User: My target is a SnoaL-like domain-containing protein from Sphingomonas: MTNQERAMDDRQAIEVAMATYSQALDARDWALLDQVFAEDVAAVTLAPEAVRGRANFVAMISGFLDPCGPTQHLFGPTLATVEGDTATSTTPFRAFHCDQLYATRVYEAIGRYHVRWRRTAEGWRATRWEYALAAHVGDPSLLGAAIPQAS

My starting design is a 72-residue minibinder: GQTPEEAAIAFRLGQAKEFVKDFRKNRPLMTPEQRAEEASYLRSMAEQLLANKALTPEQKAIVDELIAKLSS

Predicted structure:
């Protein structure tokens, strides 16, 4: 395999990982995120401090989405730069949320994900996950009871 | 370390701060009806935060200030 073919394979694998994230969220298939996030991922959100660790980040995401009705996380093309065993990527998103099939309440967020990746024996895994909100429409109170009740 | 509940609160608080900031910035471009609707959405979000008993006093003060900003 040539260096050019390897670089194309790496960029495609990163794009597949972003698609896997979208499928996991919309299907509520939380275990699938083990194929996307490193165990020690740091999620950079609108909070002052990063959410540290895959288990914590997945628990936060599931708390927001499990109470929702149908959702769709649509991504545009991922732009990735691979440098040896690390990579960075940017992916535009539209994340649409409904209360139910015939929606009476909706919320949409648009923005970009900026992600740092590491090559592992099992494939590429995200080590830093940045959520960059550009705009939103609708009722953000739709997302869960705002905060999950962890125990 | 940070629990999932603490992470969720911090995330939603960050969202609320950004959304209220943008609402106040864009308010002159809105009709009275649009202002009322958006303020209602943001108030609902803020009140969901206040209902969480894990909110720290510092975080509660921030949410109270955000609610006040929706009225002014």
């Amino acid at each position: 395999m040539t260096n050019q073919e390897r670089a194309m394979d790496d960029r495609q694998a990163i794009e597949v990982a972003m698609a896997t994230y979208s499928q996991a969220l919309d299907a509520r298939d939380w275990a699938l995120l083990d194929q996307v996030f490193a165990e020690d991922v740091a999620a950079v959100t609108l909070a002052p401090e990063a959410v540290r660790g895959r288990a914590n980040f997945v628990a936060m995401i599931s708390g927001f989405l499990d109470p929702c009705g149908p959702t769709q996380h649509l991504f545009g093309p991922t732009l990735a730069t691979v440098e040896g065993d690390t990579a960075t990527s940017t992916t535009p998103f539209r994340a649409f949320h409904c209360d139910q099939l015939y929606a009476t309440r909706v919320y949409e967020a648009i923005g970009r994900y900026h992600v740092r990746w590491r090559r592992t024996a099992e494939g590429w895994r995200a080590t830093r996950w940045e959520y960059a909100l550009a705009a939103h429409v609708g009722d953000p109170s739709l997302l869960g009871a705002a905060i999950p009740q962890a125990s | 370390g940070q629990t999932p509940e603490e992470a969720a609160i911090a995330f939603r608080l960050g969202q609320a701060k950004e959304f209220v900031k943008d609402f106040r910035k864009n308010r002159p471009l809105m009709t009275p009806e649009q202002r009322a609707e958006e303020a209602s959405y943001l108030r609902s979000m803020a009140e969901q935060l206040l209902a969480n008993k894990a909110l720290t006093p510092e975080q509660k003060a921030i949410v109270d200030e955000l609610i006040a900003k929706l009225s002014s």

How does it sit on the target?

Model: The prediction can't place it reliably. Every structure and effect here comes from computational modelling, not measurement.

User: What's the effect of binder edit Y41->N on binding?

Model: Positive, as predicted. The mutant takes a defined pose, with N41 on helix 2 against target D139. A small polar side chain may suit that acidic neighbour better than a bulky ring. This becomes the running best, the base for the next edit.

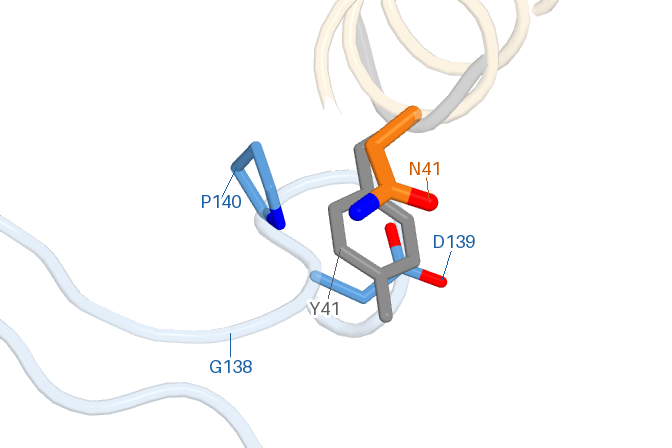
Y41->N, with the old side chain gray, the new one orange, and target G138, D139 and P140 blue. These views use one predicted model apiece and draw its polar contacts as dashes; the text counts only contacts that most of the models share.

User: Does A8->P raise, lower or preserve binding?

Model: It lowers predicted binding. On helix 1, A8 touches target F64. Proline adds target M60, but binder M45 loses target S141. Proline may distort the helix or crowd this spot, so A8 stays.

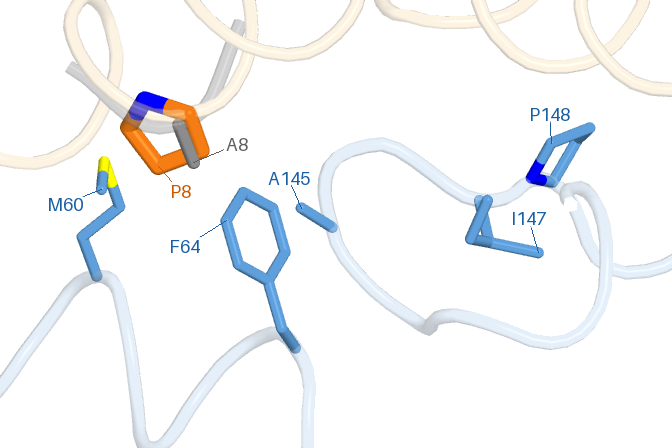
A8->P near target M60 and F64.

User: Any binding benefit from R12->Y?

Model: Yes, a large predicted benefit. R12, on helix 1, meets target F64, L143 and I147 and hydrogen-bonds to the P140 backbone. Tyrosine trades that bond for packing against target G144, while binder Q15 gains a hydrogen bond to target Y107. A ring probably suits this hydrophobic patch better than a charge. The running best takes Y12.

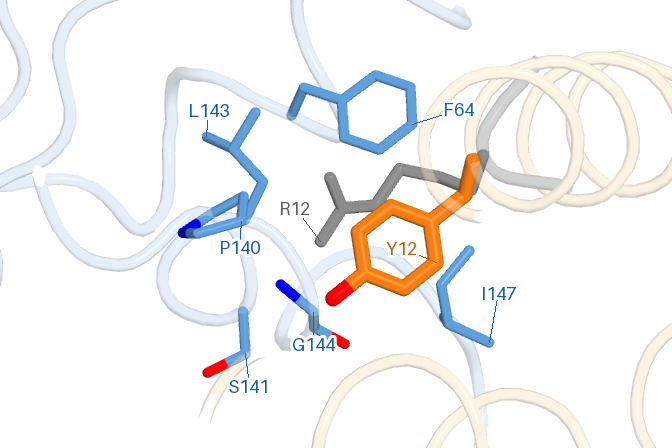
R12->Y among target F64, L143, G144 and I147.

User: Would ordering A7->S give me a better binder than I have now?

Model: No, an equivalent one is expected. This helix 1 position keeps target M60 but loses V51, and binder Q2 loses its backbone hydrogen bond to target N56. Those contacts seem dispensable. A7 stays.

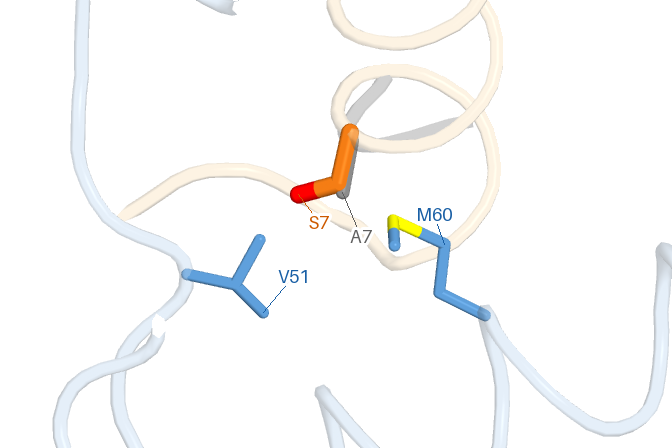
A7->S beside target V51 and M60.

User: How does F19->D affect binding?

Model: Negatively, by a large predicted margin. F19, on helix 1, nestles against target Y107, L133, H136 and P140, whereas the mutant can't be placed reliably. Putting a charge on this largely nonpolar surface is probably costly. F19 stays.

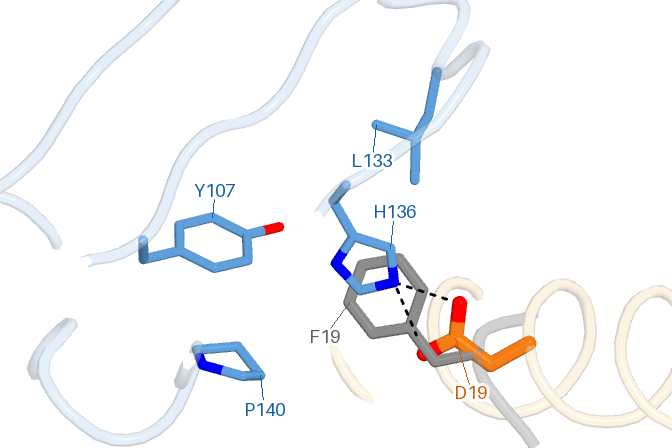
F19->D with target Y107, L133, H136 and P140.

User: Indicate whether E18->R raises, lowers or preserves binding.

Model: It raises modelled binding. E18, on helix 1, only grazes target L46. Arginine lies against target L133 and hydrogen-bonds to the backbone of L133 and A134, plausibly because it has the reach and the donor groups that glutamate lacks. R18 joins N41 and Y12 in the running best.

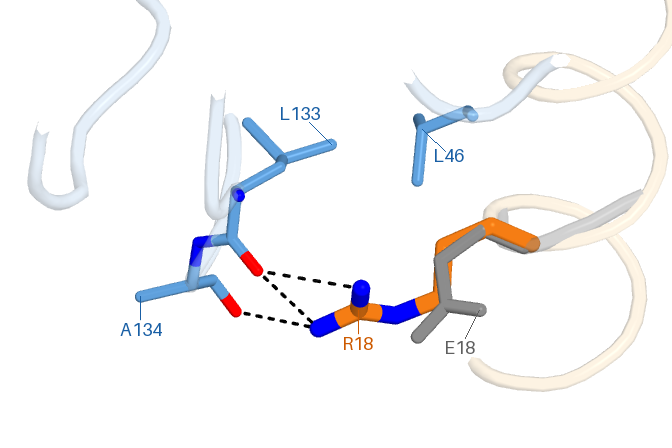
E18->R with target L46, L133 and A134.

User: Does binding gain anything from Y12->L?

Model: No, it's a predicted liability. In the running best, Y12 contacts target F64, L143, G144 and I147 and also hydrogen-bonds to the G144 backbone. Leucine retains only F64. Binder F11 swaps target M60 for L46, and binder R18 stops packing against target L133. Hydrophobicity alone seems insufficient, so Y12 stays.

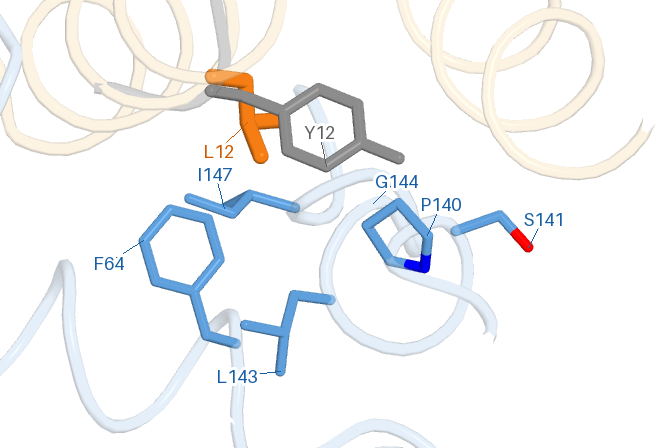
Y12->L among target F64, L143, G144 and I147.

User: Would Y12->W be a better binder to order?

Model: No, a far worse one is predicted. Tryptophan holds only target L143, and binder R18 loses its packing with target L133, though binder Q48 picks up target S141. The larger ring probably can't fit as tyrosine does, and it lacks the hydroxyl. Y12 stays.

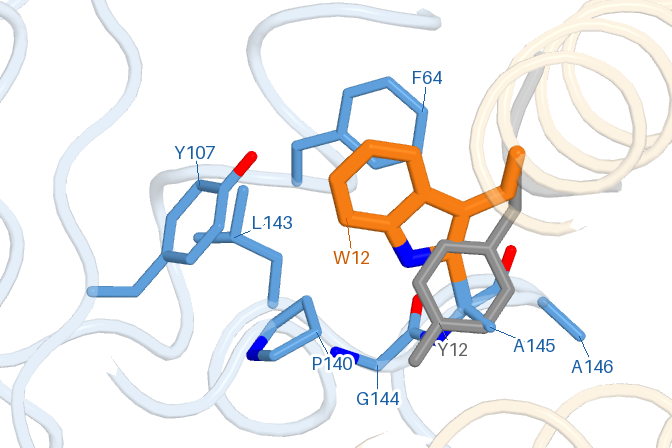
Y12->W near target F64, L143 and G144.

User: What's the effect of L49->E?

Model: Negative, and strongly so in the prediction. L49, on helix 2, just brushes target I147. Glutamate meets target G144 and hydrogen-bonds to the A145 backbone. Contacts appear elsewhere too, but binder Y12 loses its bond to target G144, and binder Q2 and P4 leave target N56. The charge may shift the binder into a poorer pose. L49 stays.

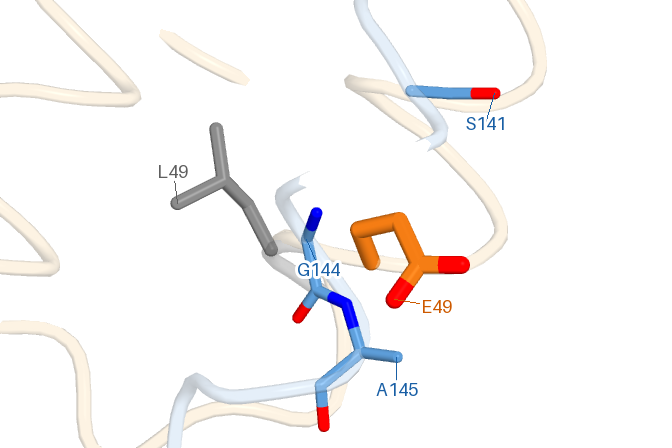
L49->E near target S141, G144 and A145, with the old binder overlaid on the new pose.

User: Does K53->S raise, lower or preserve binding?

Model: It preserves predicted binding. In this binder loop, serine settles against target A150, which lysine hardly reaches. Closer contact here apparently adds little, so K53 stays.

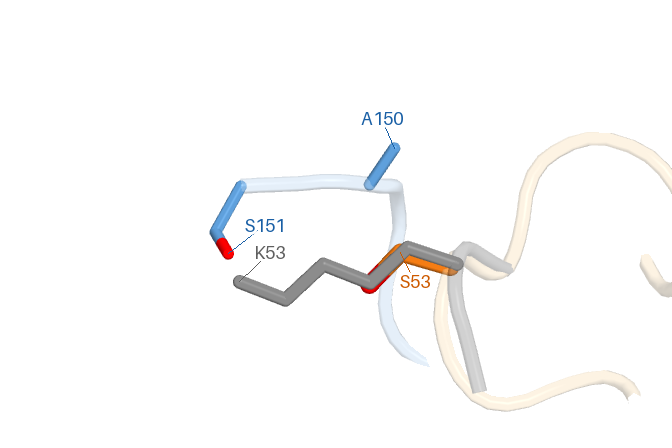
K53->S beside target A150 and S151.

User: Any binding benefit from Q15->M?

Model: No benefit and no harm are predicted. This helix 1 position keeps target L46 and exchanges its hydrogen bond to Y107 for packing against L143. Binder F11 also gains target L46. Nonpolar contact may offset the lost bond. Q15 stays.

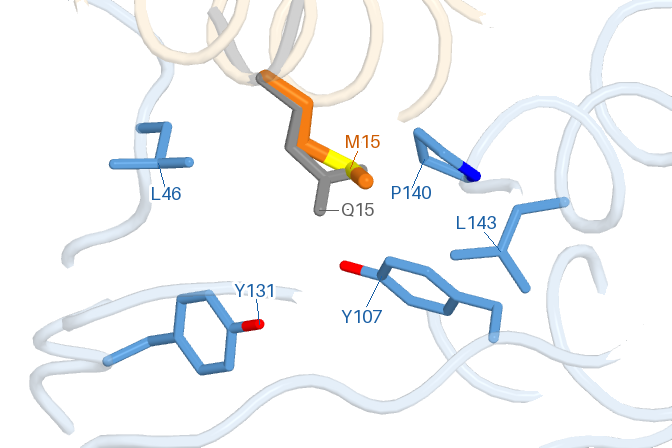
Q15->M with target L46, Y107 and L143.

User: Would ordering S44->E get me a better binder?

Model: No, a comparable one, as modelled. On helix 2, glutamate rests against target S141, which serine only skims, while binder P4 loses target N56. The longer side chain brings no clear net gain, so S44 stays.

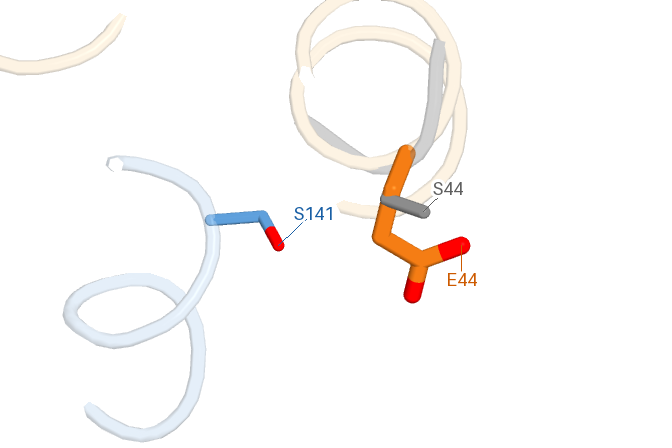
S44->E beside target S141.

User: What's the effect of F19->Q?

Model: Negative, by prediction. Glutamine keeps target H136 and P140 and hydrogen-bonds to H136, but gives up Y107 and L133. As with aspartate, a polar group seems a poor substitute for the ring's broad packing, though this neutral one costs less. F19 stays.

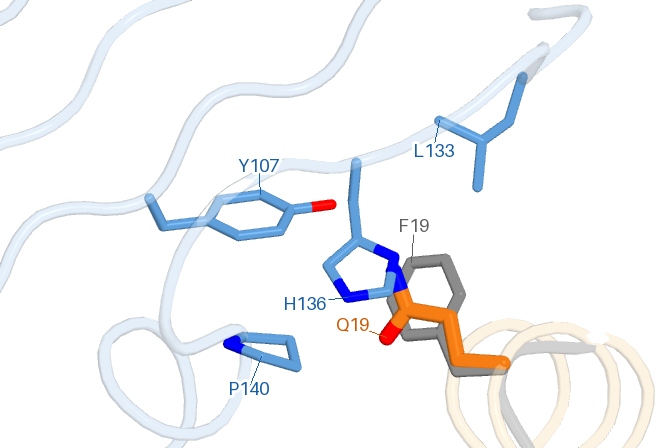
F19->Q with target Y107, L133, H136 and P140.

User: Is binding raised, lowered or preserved by G14->F?

Model: Preserved, in the model. G14, on helix 1, scarcely meets target L46, while phenylalanine covers L46, A47 and P48. Binder Q15 gains target Y131 and L133, but binder Q2 loses its bond to target N56, and binder R18 its packing with L133. The changes may cancel out. G14 stays.

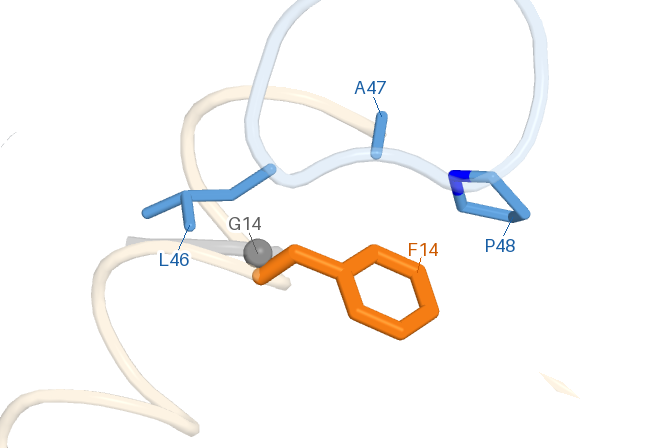
G14->F beside target L46, A47 and P48.

User: Is there a binding benefit from E5->L?

Model: Neither benefit nor harm is expected. Both side chains at this helix 1 position lean on target P148, so the charge seems unimportant. Binder Q2 and P4 lose target N56 without evident cost. E5 stays.

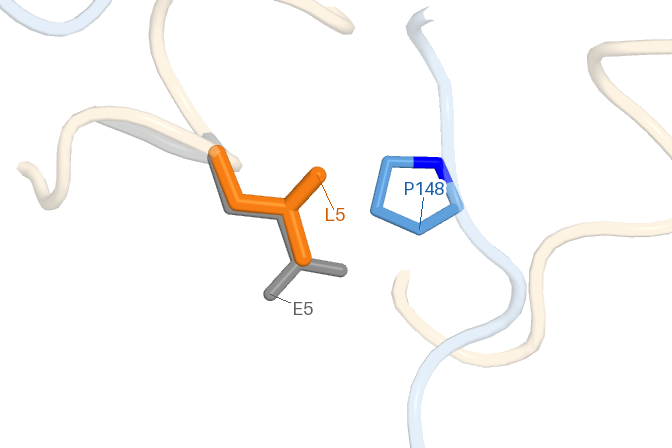
E5->L beside target P148.

User: Would I get a better binder by ordering A8->L?

Model: No, a much worse one is predicted. Leucine adds target M60 and G63 to alanine's contact with F64, and binder Y12 gains a hydrogen bond to the target L143 backbone. Since proline also adds contact yet fares worse, this spot probably has room only for something small. A8 stays.

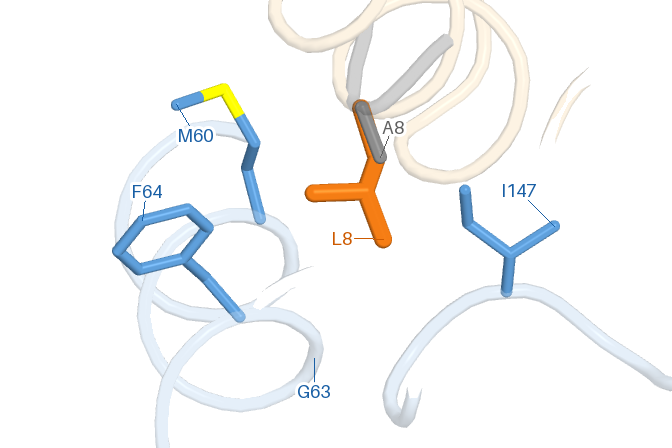
A8->L among target M60, G63 and F64.

User: What does I9->W do for binding?

Model: Harms it, with a large predicted drop. On helix 1, tryptophan presses against target I147, which isoleucine only grazes. However, binder A8 loses target F64, binder Y12 its bond to target G144, and binder R18 its packing with target L133. The bulk may pry the helix out of place. I9 stays.

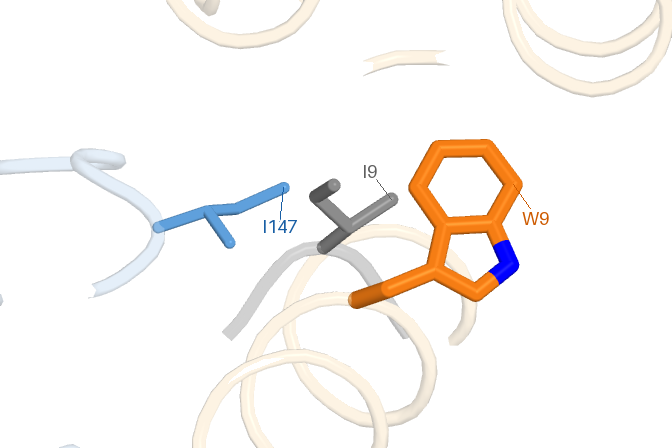
I9->W beside target I147.

User: Does L42->F raise, lower or preserve binding?

Model: It lowers computed binding. L42, on helix 2, lightly touches target P140, while phenylalanine finds no lasting contact. Binder F11 and Q48 gain packing, but binder F19 loses target L133, and binder Y12 and E38 lose hydrogen bonds to target G144 and H136, respectively. The effect looks indirect, perhaps through how the helices fit together. L42 stays.

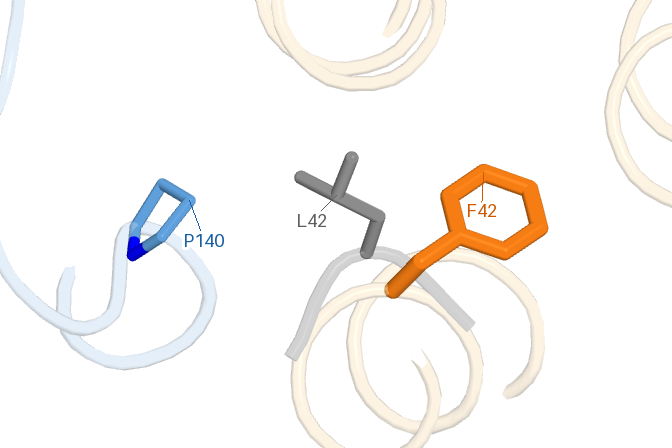
L42->F near target P140.

User: Any binding benefit from Y12->T?

Model: None, it's a predicted liability. Tyrosine's packing and hydrogen bond give way to a faint touch on target F64. Binder L49 gains target I147, but binder R18 loses its packing with target L133. Threonine is probably too short to span the patch. Y12 stays.

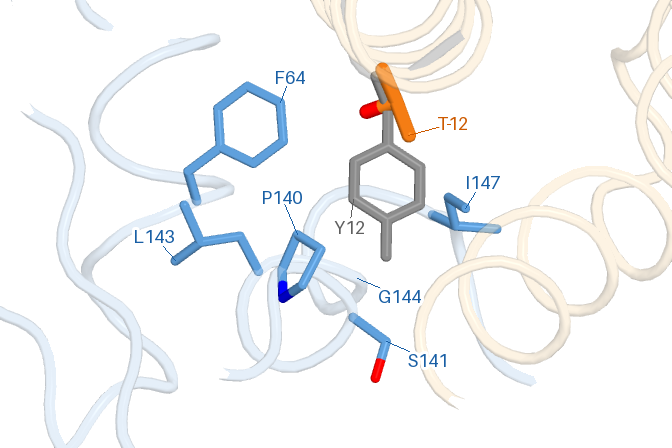
Y12->T among target F64, L143, G144 and I147.

User: Which design comes out best overall?

Model: The mutant carrying Y41->N, R12->Y and E18->R: GQTPEEAAIAFYLGQAKRFVKDFRKNRPLMTPEQRAEEASNLRSMAEQLLANKALTPEQKAIVDELIAKLSS

It has a confidently modelled interface and is predicted to bind far better than the start.

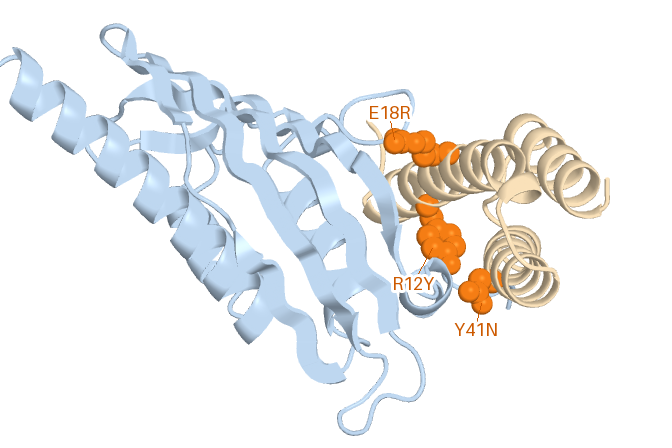
The final complex, with the target pale blue, the binder pale orange, and side chains that differ from the start as orange spheres.

User: What does this target want from a binder?

Model: The predictions favor an aromatic face on helix 1. At binder position 12, tyrosine spans target F64, L143, G144 and I147 and outdoes arginine, leucine, tryptophan and threonine. At 19, phenylalanine covers target Y107, L133, H136 and P140. Binder F11 lies against target T45, M60, F64 and Y131, though no edit tests it.

Around that face, they favor arginine at 18 to hydrogen-bond with the target backbone, a small alanine at 8, and asparagine over tyrosine at 41. Binder E38, M45, Q48 and N52 add further contacts, also untested, while the edits at 5, 7, 14, 15, 44 and 53 make little difference.

They disfavor proline or leucine at 8, bulky rings at 9 and 42, aspartate or glutamine at 19, and glutamate at 49. Several of those edits add contacts of their own, so judge a new side chain by what happens across the whole interface.